Redesigning a helical minibinder against a DUF1896 family protein, one variant at a time

The target was a DUF1896 family protein from Cyclobacteriaceae, and the sequence used may be a single domain of it. DUF stands for "domain of unknown function". The binder was a minibinder of 65 residues. No binding result or structure described here was measured at the bench; all of them came out of a computer model.

Target sequence: MKHILKEKLHNYLLSEHPDLLNDLQEDQGITAFIEQKVEGVTSLMEELGGQKIPEYIIVEKCMDALAGEFPPSRYNYILNVLEEEFSNDFLRFQANGILRWEVLNMLRECAQVFDAFDIDRPFEESRELYYAVTGTLHEYLMQQSQENY

Starting binder sequence: MTPRQAEIVIEYALRAIYVFGGNSPEATEVLKRFIKKNLEKFKDSDDPESKELREFLKRTLKELD

A model of the two together, with the target as the first chain:
């Protein structure tokens, strides 16, 4: 069961927090980080394992607990704004196989904006954050176009 | 949120109004409310960043009207 959770957590981080994975890779700490996090849900895993609960449900509940230790995905927030407000650029990046690379660049450009909105505000929709991220992406895309011109 | 952070957020949010072509009354009203909230929050702050923010916010609010 721990092996399944380690694999699922790695896939979760790849899809929701690829910037964290990049930072951990630079520090040679991916495996240790994942092992530490999965060890943190061992008590929950043992508690559920003592009940008549199918393994896939135990895995799901443990993954919900693990995912809950992370803030909302800034990466997927930007991806959503890009798809909704800049759909032509989204499709171009997707077709050229650079979407993930471009969103990671945008994430770096949006860092000050996200930092201004306390990480604990994931339960409150913020129109200010949405517009600030939209404006940041617009600036990034305009600057990119000028550099290629 | 510090005065510098509020300034950054508002500067980038103004870019969003340009993306919507200046015909986004919803975005404009959200930004006006955010500006007024920050004017109240920093109304009595005497540090240079707060003074600069208040000048920026007053100018921006006029332009949005």
């Amino acid at each position: 069961m721990k092996h399944i959770l380690k694999e699922k957590l790695h896939n979760y981080l790849l899809s929701e927090h690829p910037d964290l994975l990049n930072d951990l890779q630079e520090d040679q700490g991916i495996t240790a980080f994942i092992e530490q996090k999965v060890e943190g849900v061992t008590s929950l895993m043992e508690e559920l394992g003592g009940q008549k609960i199918p393994e896939y449900i135990i895995v799901e509940k443990c993954m919900d607990a693990l995912a809950g230790e992370f803030p909302p995905s800034r990466y997927n927030y930007i991806l959503n704004v890009l798809e909704e407000e800049f759909s032509n650029d989204f499709l171009r990046f997707q077709a050229n196989g650079i979407l993930r690379w471009e969103v990671l660049n945008m994430l770096r450009e949006c860092a000050q904006v996200f930092d201004a909105f306390d990480i604990d505000r994931p339960f409150e929709e913020s129109r200010e954050l949405y517009y600030a991220v939209t404006g940041t992406l617009h600036e990034y895309l305009m600057q990119q176009s000028q550099e290629n011109y | 949120m510090t005065p510098r952070q509020a300034e950054i957020v508002i500067e980038y949010a103004l870019r969003a109004i340009y993306v919507f072509g200046g015909n986004s009354p919803e975005a404009t009203e959200v930004l006006k409310r955010f500006i007024k909230k920050n004017l109240e929050k920093f109304k009595d702050s005497d540090d240079p960043e707060s003074k600069e923010l208040r000048e920026f916010l007053k100018r921006t609010l006029k332009e949005l009207d």

The site on the target was mostly helical. Its helices offered E85, Q112, V113, D115, A116, R127, E128, Y131, A132, T134, G135, T136, H138 and E139, while F86 and F117 sat in loops. It was therefore a mixed surface: aromatic rings at F86, F117 and Y131, small residues at A116, A132 and G135, and charges of both signs, with R127 beside E128.

The starting binder met this surface with its first two helices. On helix 1, Y12 lay against the target's A132 and T136, R15 formed a salt bridge with E139, and F20 touched E85 and Y131. On helix 2, E26 paired with the target's R127, and V30 and F34 added nonpolar contacts. Below, "the parent sequence" means the best design so far by prediction, and each variant was built on it.

The first variant was M1L/I8A/A13N. Relative to the parent sequence, these mutations made the predicted interaction with the target weaker. In the parent, the binder's M1 rested on A116 and F117 of the target, I8 on Q112, and A13 on Y131. The model could not place any of the three new side chains with confidence, so the contacts do not explain the drop, and no single mutation can be blamed. The parent sequence stayed as it was.

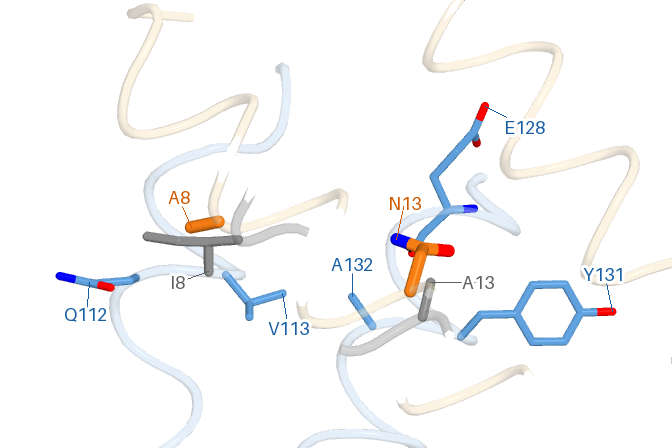
Close-up of I8A and A13N on the binder, with the old side chains in gray, the new ones in orange, and target residues Q112, V113, E128, Y131 and A132 in blue. Each close-up shows one of several predicted models, with close polar atoms joined by dashes; the text follows the consensus of the predictions, so the two can differ.

The next variant was Y12M, near the middle of helix 1. Per the model, it appeared to boost binding, and by a large margin. Both side chains touched the same two target residues, A132 and T136, so the contacts alone do not account for the gain. One inference is that the slimmer, more flexible methionine suited this surface better than a bulky ring. M12 was carried forward into the parent sequence.

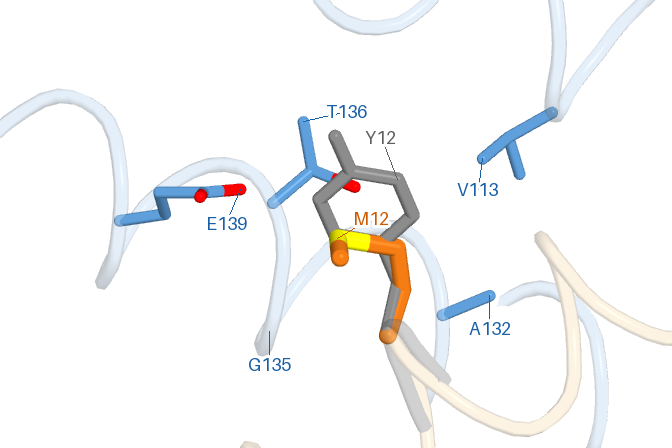
Close-up of Y12M on the binder, with target residues V113, A132, G135, T136 and E139.

Then came Q5K/F20K/F34Y. From what the model said, this combination likely diminished binding, and heavily. In the parent, Q5 touched the target's A116, F20 lay against E85, Y131 and T134, and F34 lay against E128. None of the replacements settled into a trustworthy position. Placing a charged lysine where F20 had met the ring of Y131 may have been costly, but the three mutations were never separated. The parent sequence was kept.

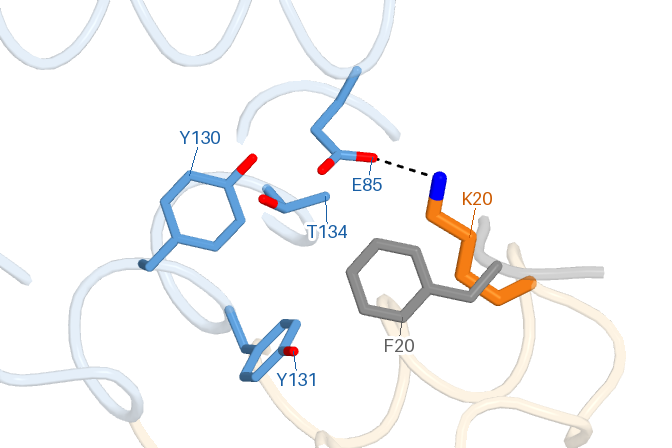
Close-up of F20K on the binder, with target residues E85, Y130, Y131 and T134.

R15A was tried alone, also on helix 1. It would seem that this mutation left the predicted affinity for the target lower. The binder's R15 had touched G135 and formed a salt bridge with E139. The alanine made only slight contact with those two residues, and the salt bridge was gone. M12 picked up a contact with E139, while A13 lost A132 and V19 lost T134. The lost charge pairing is a reasonable inference for the decline. R15 remained in the parent sequence.

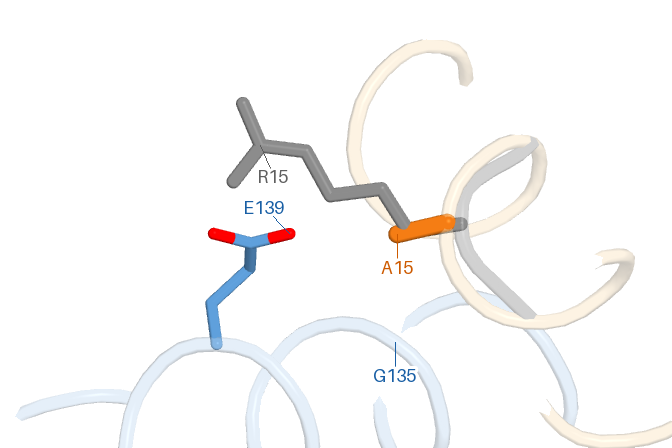
Close-up of R15A on the binder, with target residues G135 and E139.

The following variant, M12N/E26Y/A27W, spanned both helices. In terms of predicted binding, it was a large step backward from the parent sequence. Before the change, M12 rested on the target's A132 and T136, E26 held its salt bridge with R127, and A27 sat against Y131. The new side chains had no dependable modelled positions. Neither tyrosine nor tryptophan carries the negative charge that E26 had offered to R127, which may have contributed, though the shares of the three mutations are unknown. Nothing was carried forward.

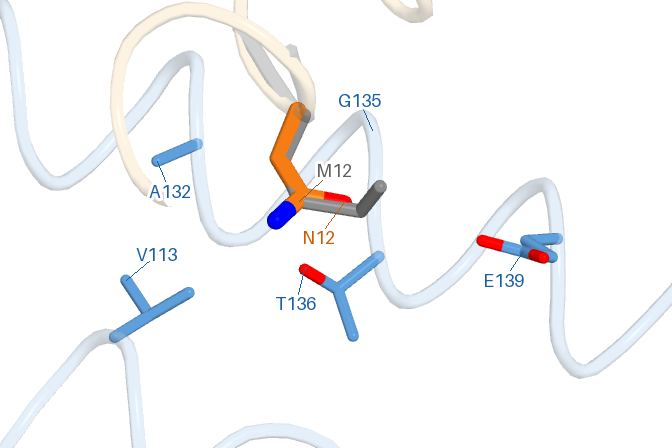
Close-up of M12N on the binder, with target residues V113, A132, G135, T136 and E139.

A13I/F20L changed two helix 1 positions together. Probably, the pair left the binder binding the target more tightly, as far as the model could predict. I13 kept the contacts of A13 with Y131 and A132 and added E128. L20 kept only Y131, giving up E85 and T134. Nearby, R15 exchanged its salt bridge with E139 for a hydrogen bond to H138, V19 lost T134, and E26 gained a hydrogen bond and packing with Y131. The larger nonpolar side chain at 13 may have helped, but the two mutations were not tested apart. Both entered the parent sequence.

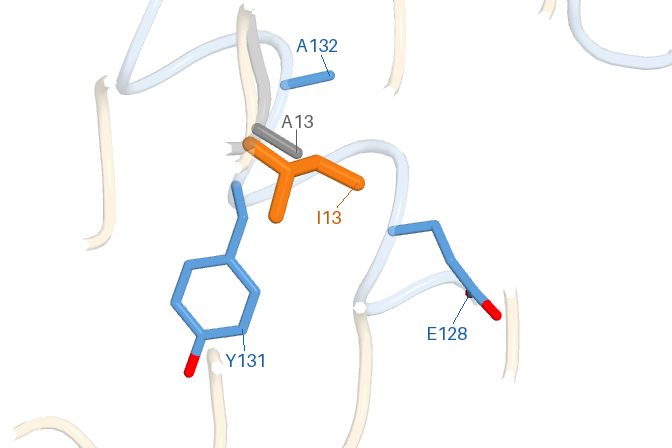
Close-up of A13I on the binder, with target residues E128, Y131 and A132.

M1L/M12F came next. Relative to the parent sequence, it made the predicted interaction much weaker. L1 kept its contact with the target's A116 but lost F117. F12 actually touched more than M12 had, adding G135 and E139 to A132 and T136. A longer list of contacts thus did not mean a better prediction. A rigid aromatic ring may suit this spot poorly, as the earlier gain on removing Y12 also suggests, but M1L clouds the comparison. The parent sequence did not change.

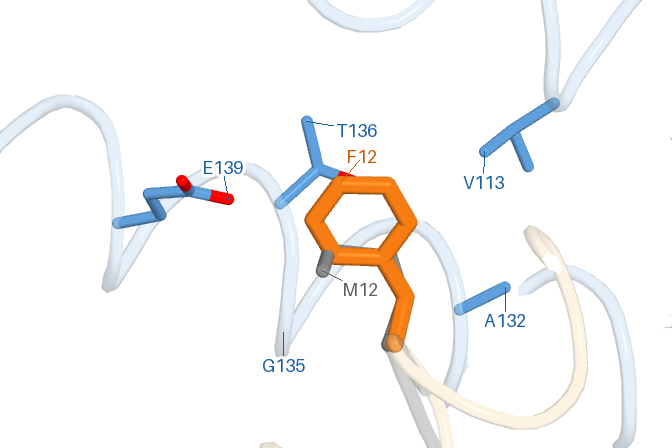
Close-up of M12F on the binder, with target residues V113, A132, G135, T136 and E139.

V30E was a single mutation on helix 2. Per the model, it appeared to compromise binding severely. V30 had rested on the target's R127, E128 and Y131. E30 did form a salt bridge with R127, but it also brought a negative charge close to E128, and contact with Y131 disappeared. E26 lost its hydrogen bond and packing with Y131 as well. The likely inference is that repulsion from E128 and lost nonpolar contact outweighed the new salt bridge. V30 stayed.

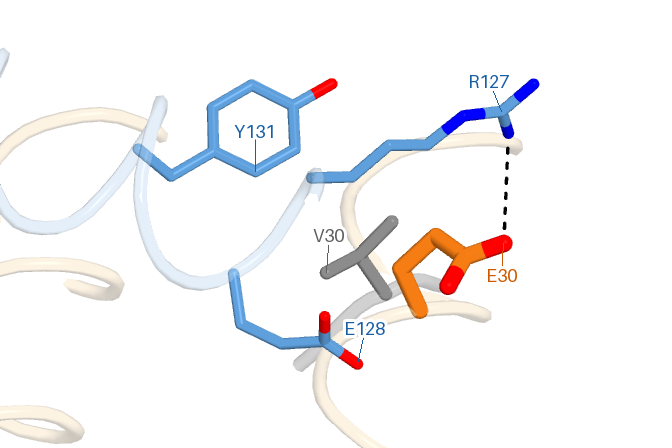
Close-up of V30E on the binder, with target residues R127, E128 and Y131.

L20A/E26L altered one position on each helix. From what the model said, this variant likely diminished binding. L20 had sat against the target's Y131, whereas A20 held no stable contact. E26 had combined a salt bridge to R127 with a hydrogen bond and packing on Y131, whereas L26 only grazed the two. Leucine has no charge to offer R127, a plausible part of the loss, though the shorter side chain at 20 may have mattered too. Neither mutation was kept.

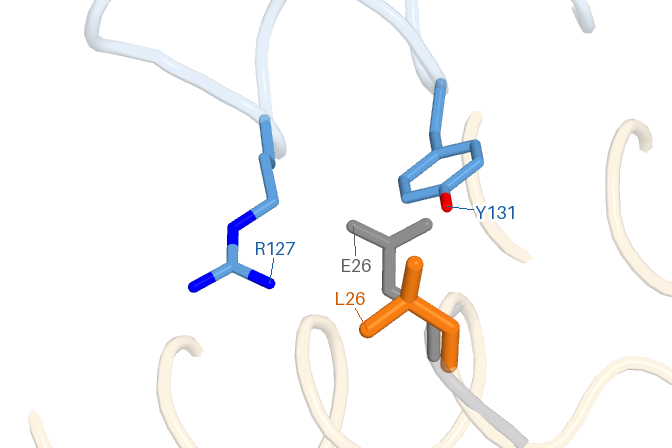
Close-up of E26L on the binder, with target residues R127 and Y131.

The next combination was Q5Y/R15H/A27F. It would seem that these mutations left the predicted affinity far lower. In the parent, Q5 touched A116 of the target, R15 lay along G135, H138 and E139 with a hydrogen bond to H138, and A27 sat against Y131. The modelled positions of all three replacements were too uncertain to interpret. The size of the fall is clear in the prediction, but its source is not. The parent sequence carried on as before.

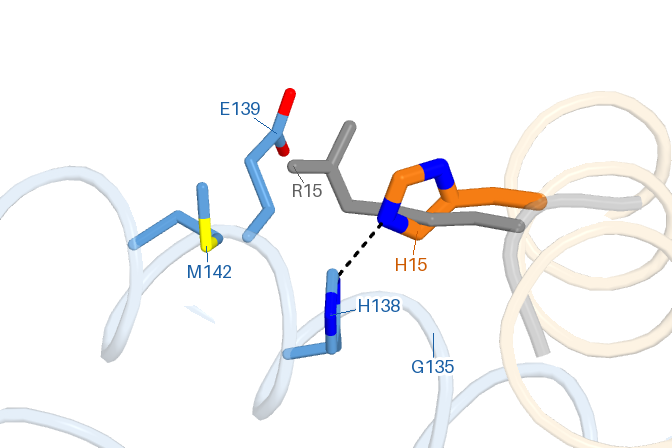
Close-up of R15H on the binder, with target residues G135, H138, E139 and M142.

V9F/F34R followed. In terms of predicted binding, it was a large step backward from the parent sequence. F9 reached further than V9, which had touched only F117; the phenylalanine also met the target's V113, E128 and A132. R34 kept contact with E128 and formed a salt bridge with it, but its positive charge also lay close to the target's R121. Q5 lost its contact with A116. Repulsion from R121 may be part of the answer, though the two mutations cannot be separated. Both were dropped.

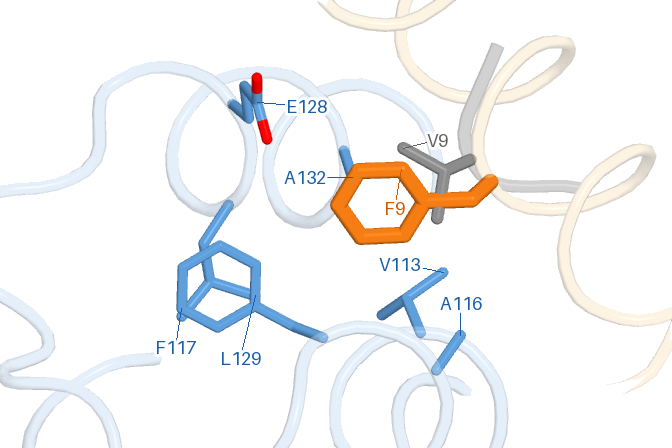
Close-up of V9F on the binder, with target residues V113, A116, F117, E128, L129 and A132.

A16Y/V30H was tested next. Probably, it left the binder binding the target much less tightly, again by prediction only. Y16 touched the same target residues as A16, namely Y131 and T134. H30 kept R127 and Y131 but lost E128. L20 moved from Y131 to F86, T134 and H138, and E26 lost its hydrogen bond and packing with Y131. A bulky tyrosine in place of a small alanine may have forced some of this rearrangement, but V30H could equally have done so. The parent sequence stood.

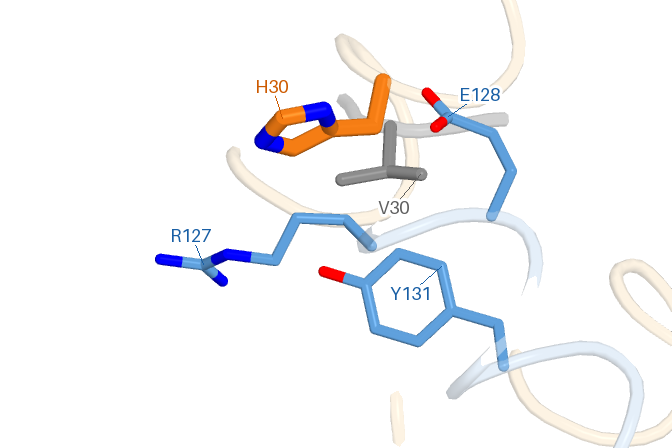
Close-up of V30H on the binder, with target residues R127, E128 and Y131.

M12L returned to position 12 with a single mutation. Relative to the parent sequence, it made the predicted interaction neither stronger nor weaker. L12 kept A132 of the target but lost T136, while the backbone of the binder's M1 gained a hydrogen bond to D120. Leucine and methionine are both nonpolar and similar in size, which may be why the swap cost so little. M12 was retained.

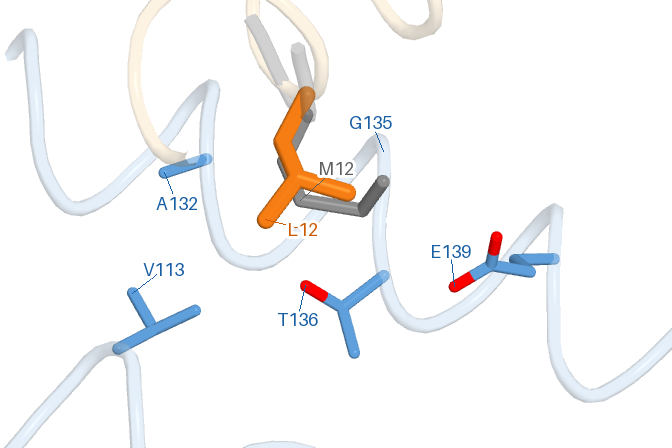
Close-up of M12L on the binder, with target residues V113, A132, G135, T136 and E139.

The variant Q5F/A16L/E26G touched both helices. Per the model, it appeared to compromise binding badly. Q5 had met the target's A116, A16 had met Y131 and T134, and E26 had bridged to R127 and bonded to Y131. The model gave no reliable placement for the new residues. Glycine has no side chain with which to replace the charge of E26, a likely handicap, but the other two mutations could also have contributed. The parent sequence was unchanged.

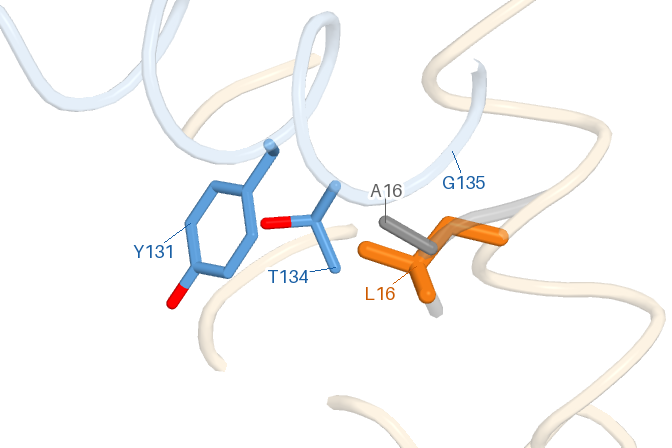
Close-up of A16L on the binder, with target residues Y131, T134 and G135.

I8Q was a single mutation near the start of helix 1. From what the model said, it likely had no effect on binding. The parent's I8 made only marginal contact with Q112 and V113 of the target. Q8 formed a hydrogen bond to Q112, yet the prediction did not move. This position may simply lie at the margin of the interface. I8 was kept.

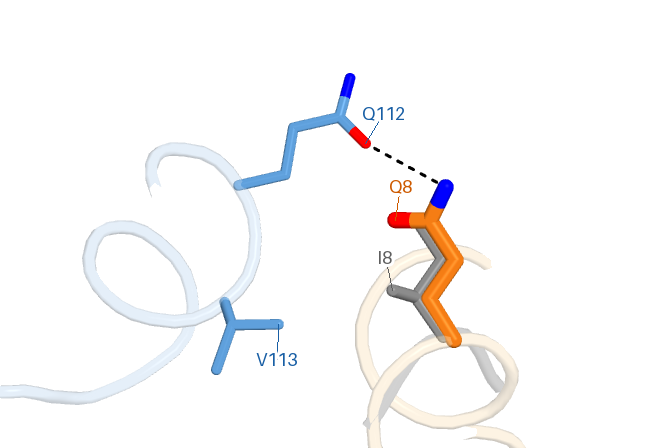
Close-up of I8Q on the binder, with target residues Q112 and V113.

I8F tested the same position with a large aromatic side chain. It would seem that this mutation left the predicted affinity where it was. F8 lay more firmly against the target's Q112 and V113 than I8 had, again without a predicted benefit. Together with I8Q, this suggests a position tolerant of both polar and aromatic side chains. The parent sequence again kept I8.

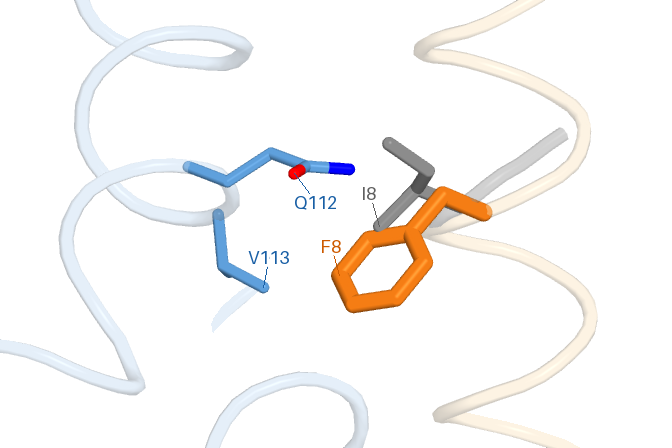
Close-up of I8F on the binder, with target residues Q112 and V113.

E26Q/F34M changed two positions on helix 2. In terms of predicted binding, it was a step backward from the parent sequence. M34 held the same contact with the target's E128 that F34 had made. Q26, by contrast, retained only faint contact with R127 and Y131, without the salt bridge or the hydrogen bond. Glutamine is close to glutamate in size but uncharged, so the missing charge is a fair suspect, though F34M was not tested alone. Neither mutation was adopted.

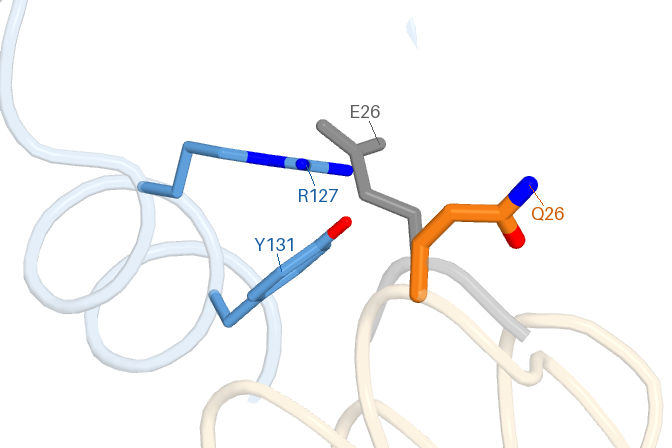
Close-up of E26Q on the binder, with target residues R127 and Y131.

The variant R15A/V19H/E26D brought three mutations together. Probably, it left the binder binding the target more tightly, according to the model. A15 kept G135 and E139 but lost H138 and the hydrogen bond to it. H19 stayed on H138, added F86, and made a hydrogen bond to the backbone of the target's E85. D26 preserved every contact of E26, including the salt bridge with R127. M12 gained E139, and Y18 gained H138. The polar ring of H19 may have helped, but the gain belongs to the set; R15A alone had earlier looked harmful in a different parent. All three were carried forward.

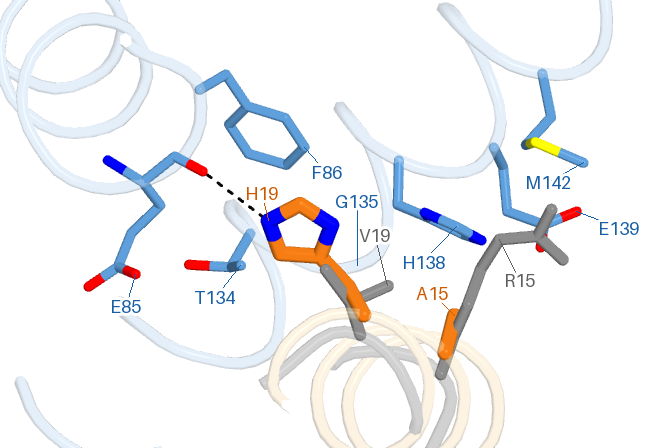
Close-up of R15A and V19H on the binder, with target residues E85, F86, T134, G135, H138, E139 and M142.

M12W was made on this updated parent. Relative to it, the mutation made the predicted interaction much weaker. W12 kept all four target contacts of M12 (A132, G135, T136 and E139) and added V113. H19 gained a hydrogen bond to H138, while A15 lost E139. The contact list again fails to explain the fall; the inference is that tryptophan was too bulky for this spot. M12 stayed.

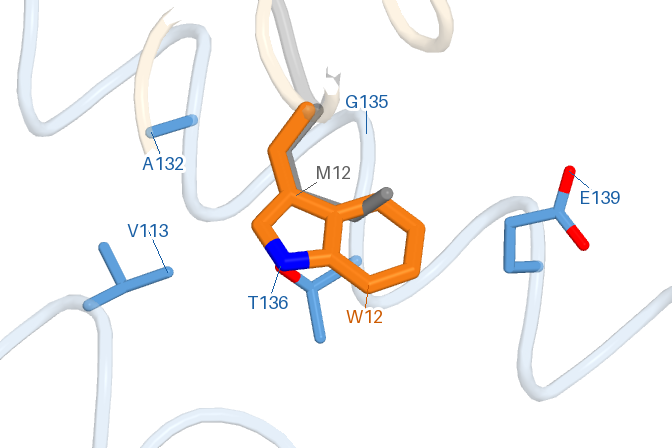
Close-up of M12W on the binder, with target residues V113, A132, G135, T136 and E139.

The overall best design was therefore the one carrying Y12M, A13I, R15A, V19H, F20L and E26D, and it was predicted to bind far better than the starting binder.

Final binder sequence: MTPRQAEIVIEMILAAIYHLGGNSPDATEVLKRFIKKNLEKFKDSDDPESKELREFLKRTLKELD

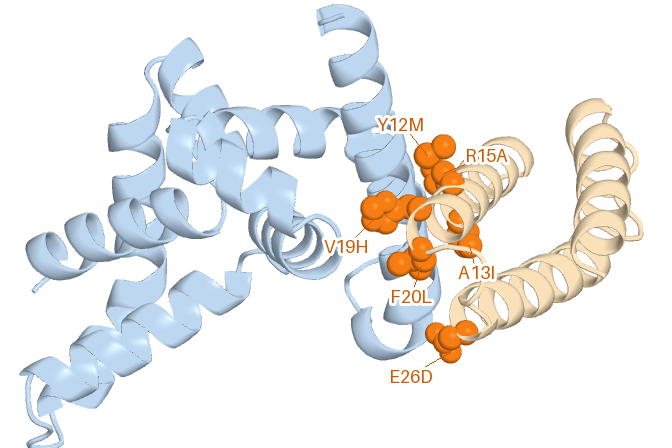
The whole final complex, with the target in pale blue, the binder in pale orange, and the side chains that differ from the start shown as orange spheres.

What does this target want from a binder? Position 12 gave the clearest lesson. The predictions favor a flexible, medium-sized nonpolar side chain against A132 and T136 of the target: methionine or leucine, rather than tyrosine or tryptophan. Phenylalanine and asparagine also did badly there, though in company with other mutations.

On helix 2, the predictions favor a negative charge at position 26, facing the target's R127 and Y131. Glutamate and aspartate both appeared in improved designs, while every variant without that charge fell, always alongside other changes. At position 30 they favor a nonpolar valine and advise against glutamate, which sits too near E128. Phenylalanine at 34 is the safe choice, since tyrosine, arginine and methionine appeared only in weaker combinations.

Along helix 1, isoleucine at 13 and leucine at 20 are favored as a pair, with histidine at 19 and alanine at 15 favored as part of a set. Small alanines at 16 and 27 are best left alone, because larger replacements appeared only in losing combinations. The same caution applies to Q5. Position 8 seems free to vary between isoleucine, glutamine and phenylalanine.

Finally, more contacts did not reliably mean a better prediction. Both F12 and W12 touched more of the target than the methionine they replaced, and both variants were predicted to be far weaker.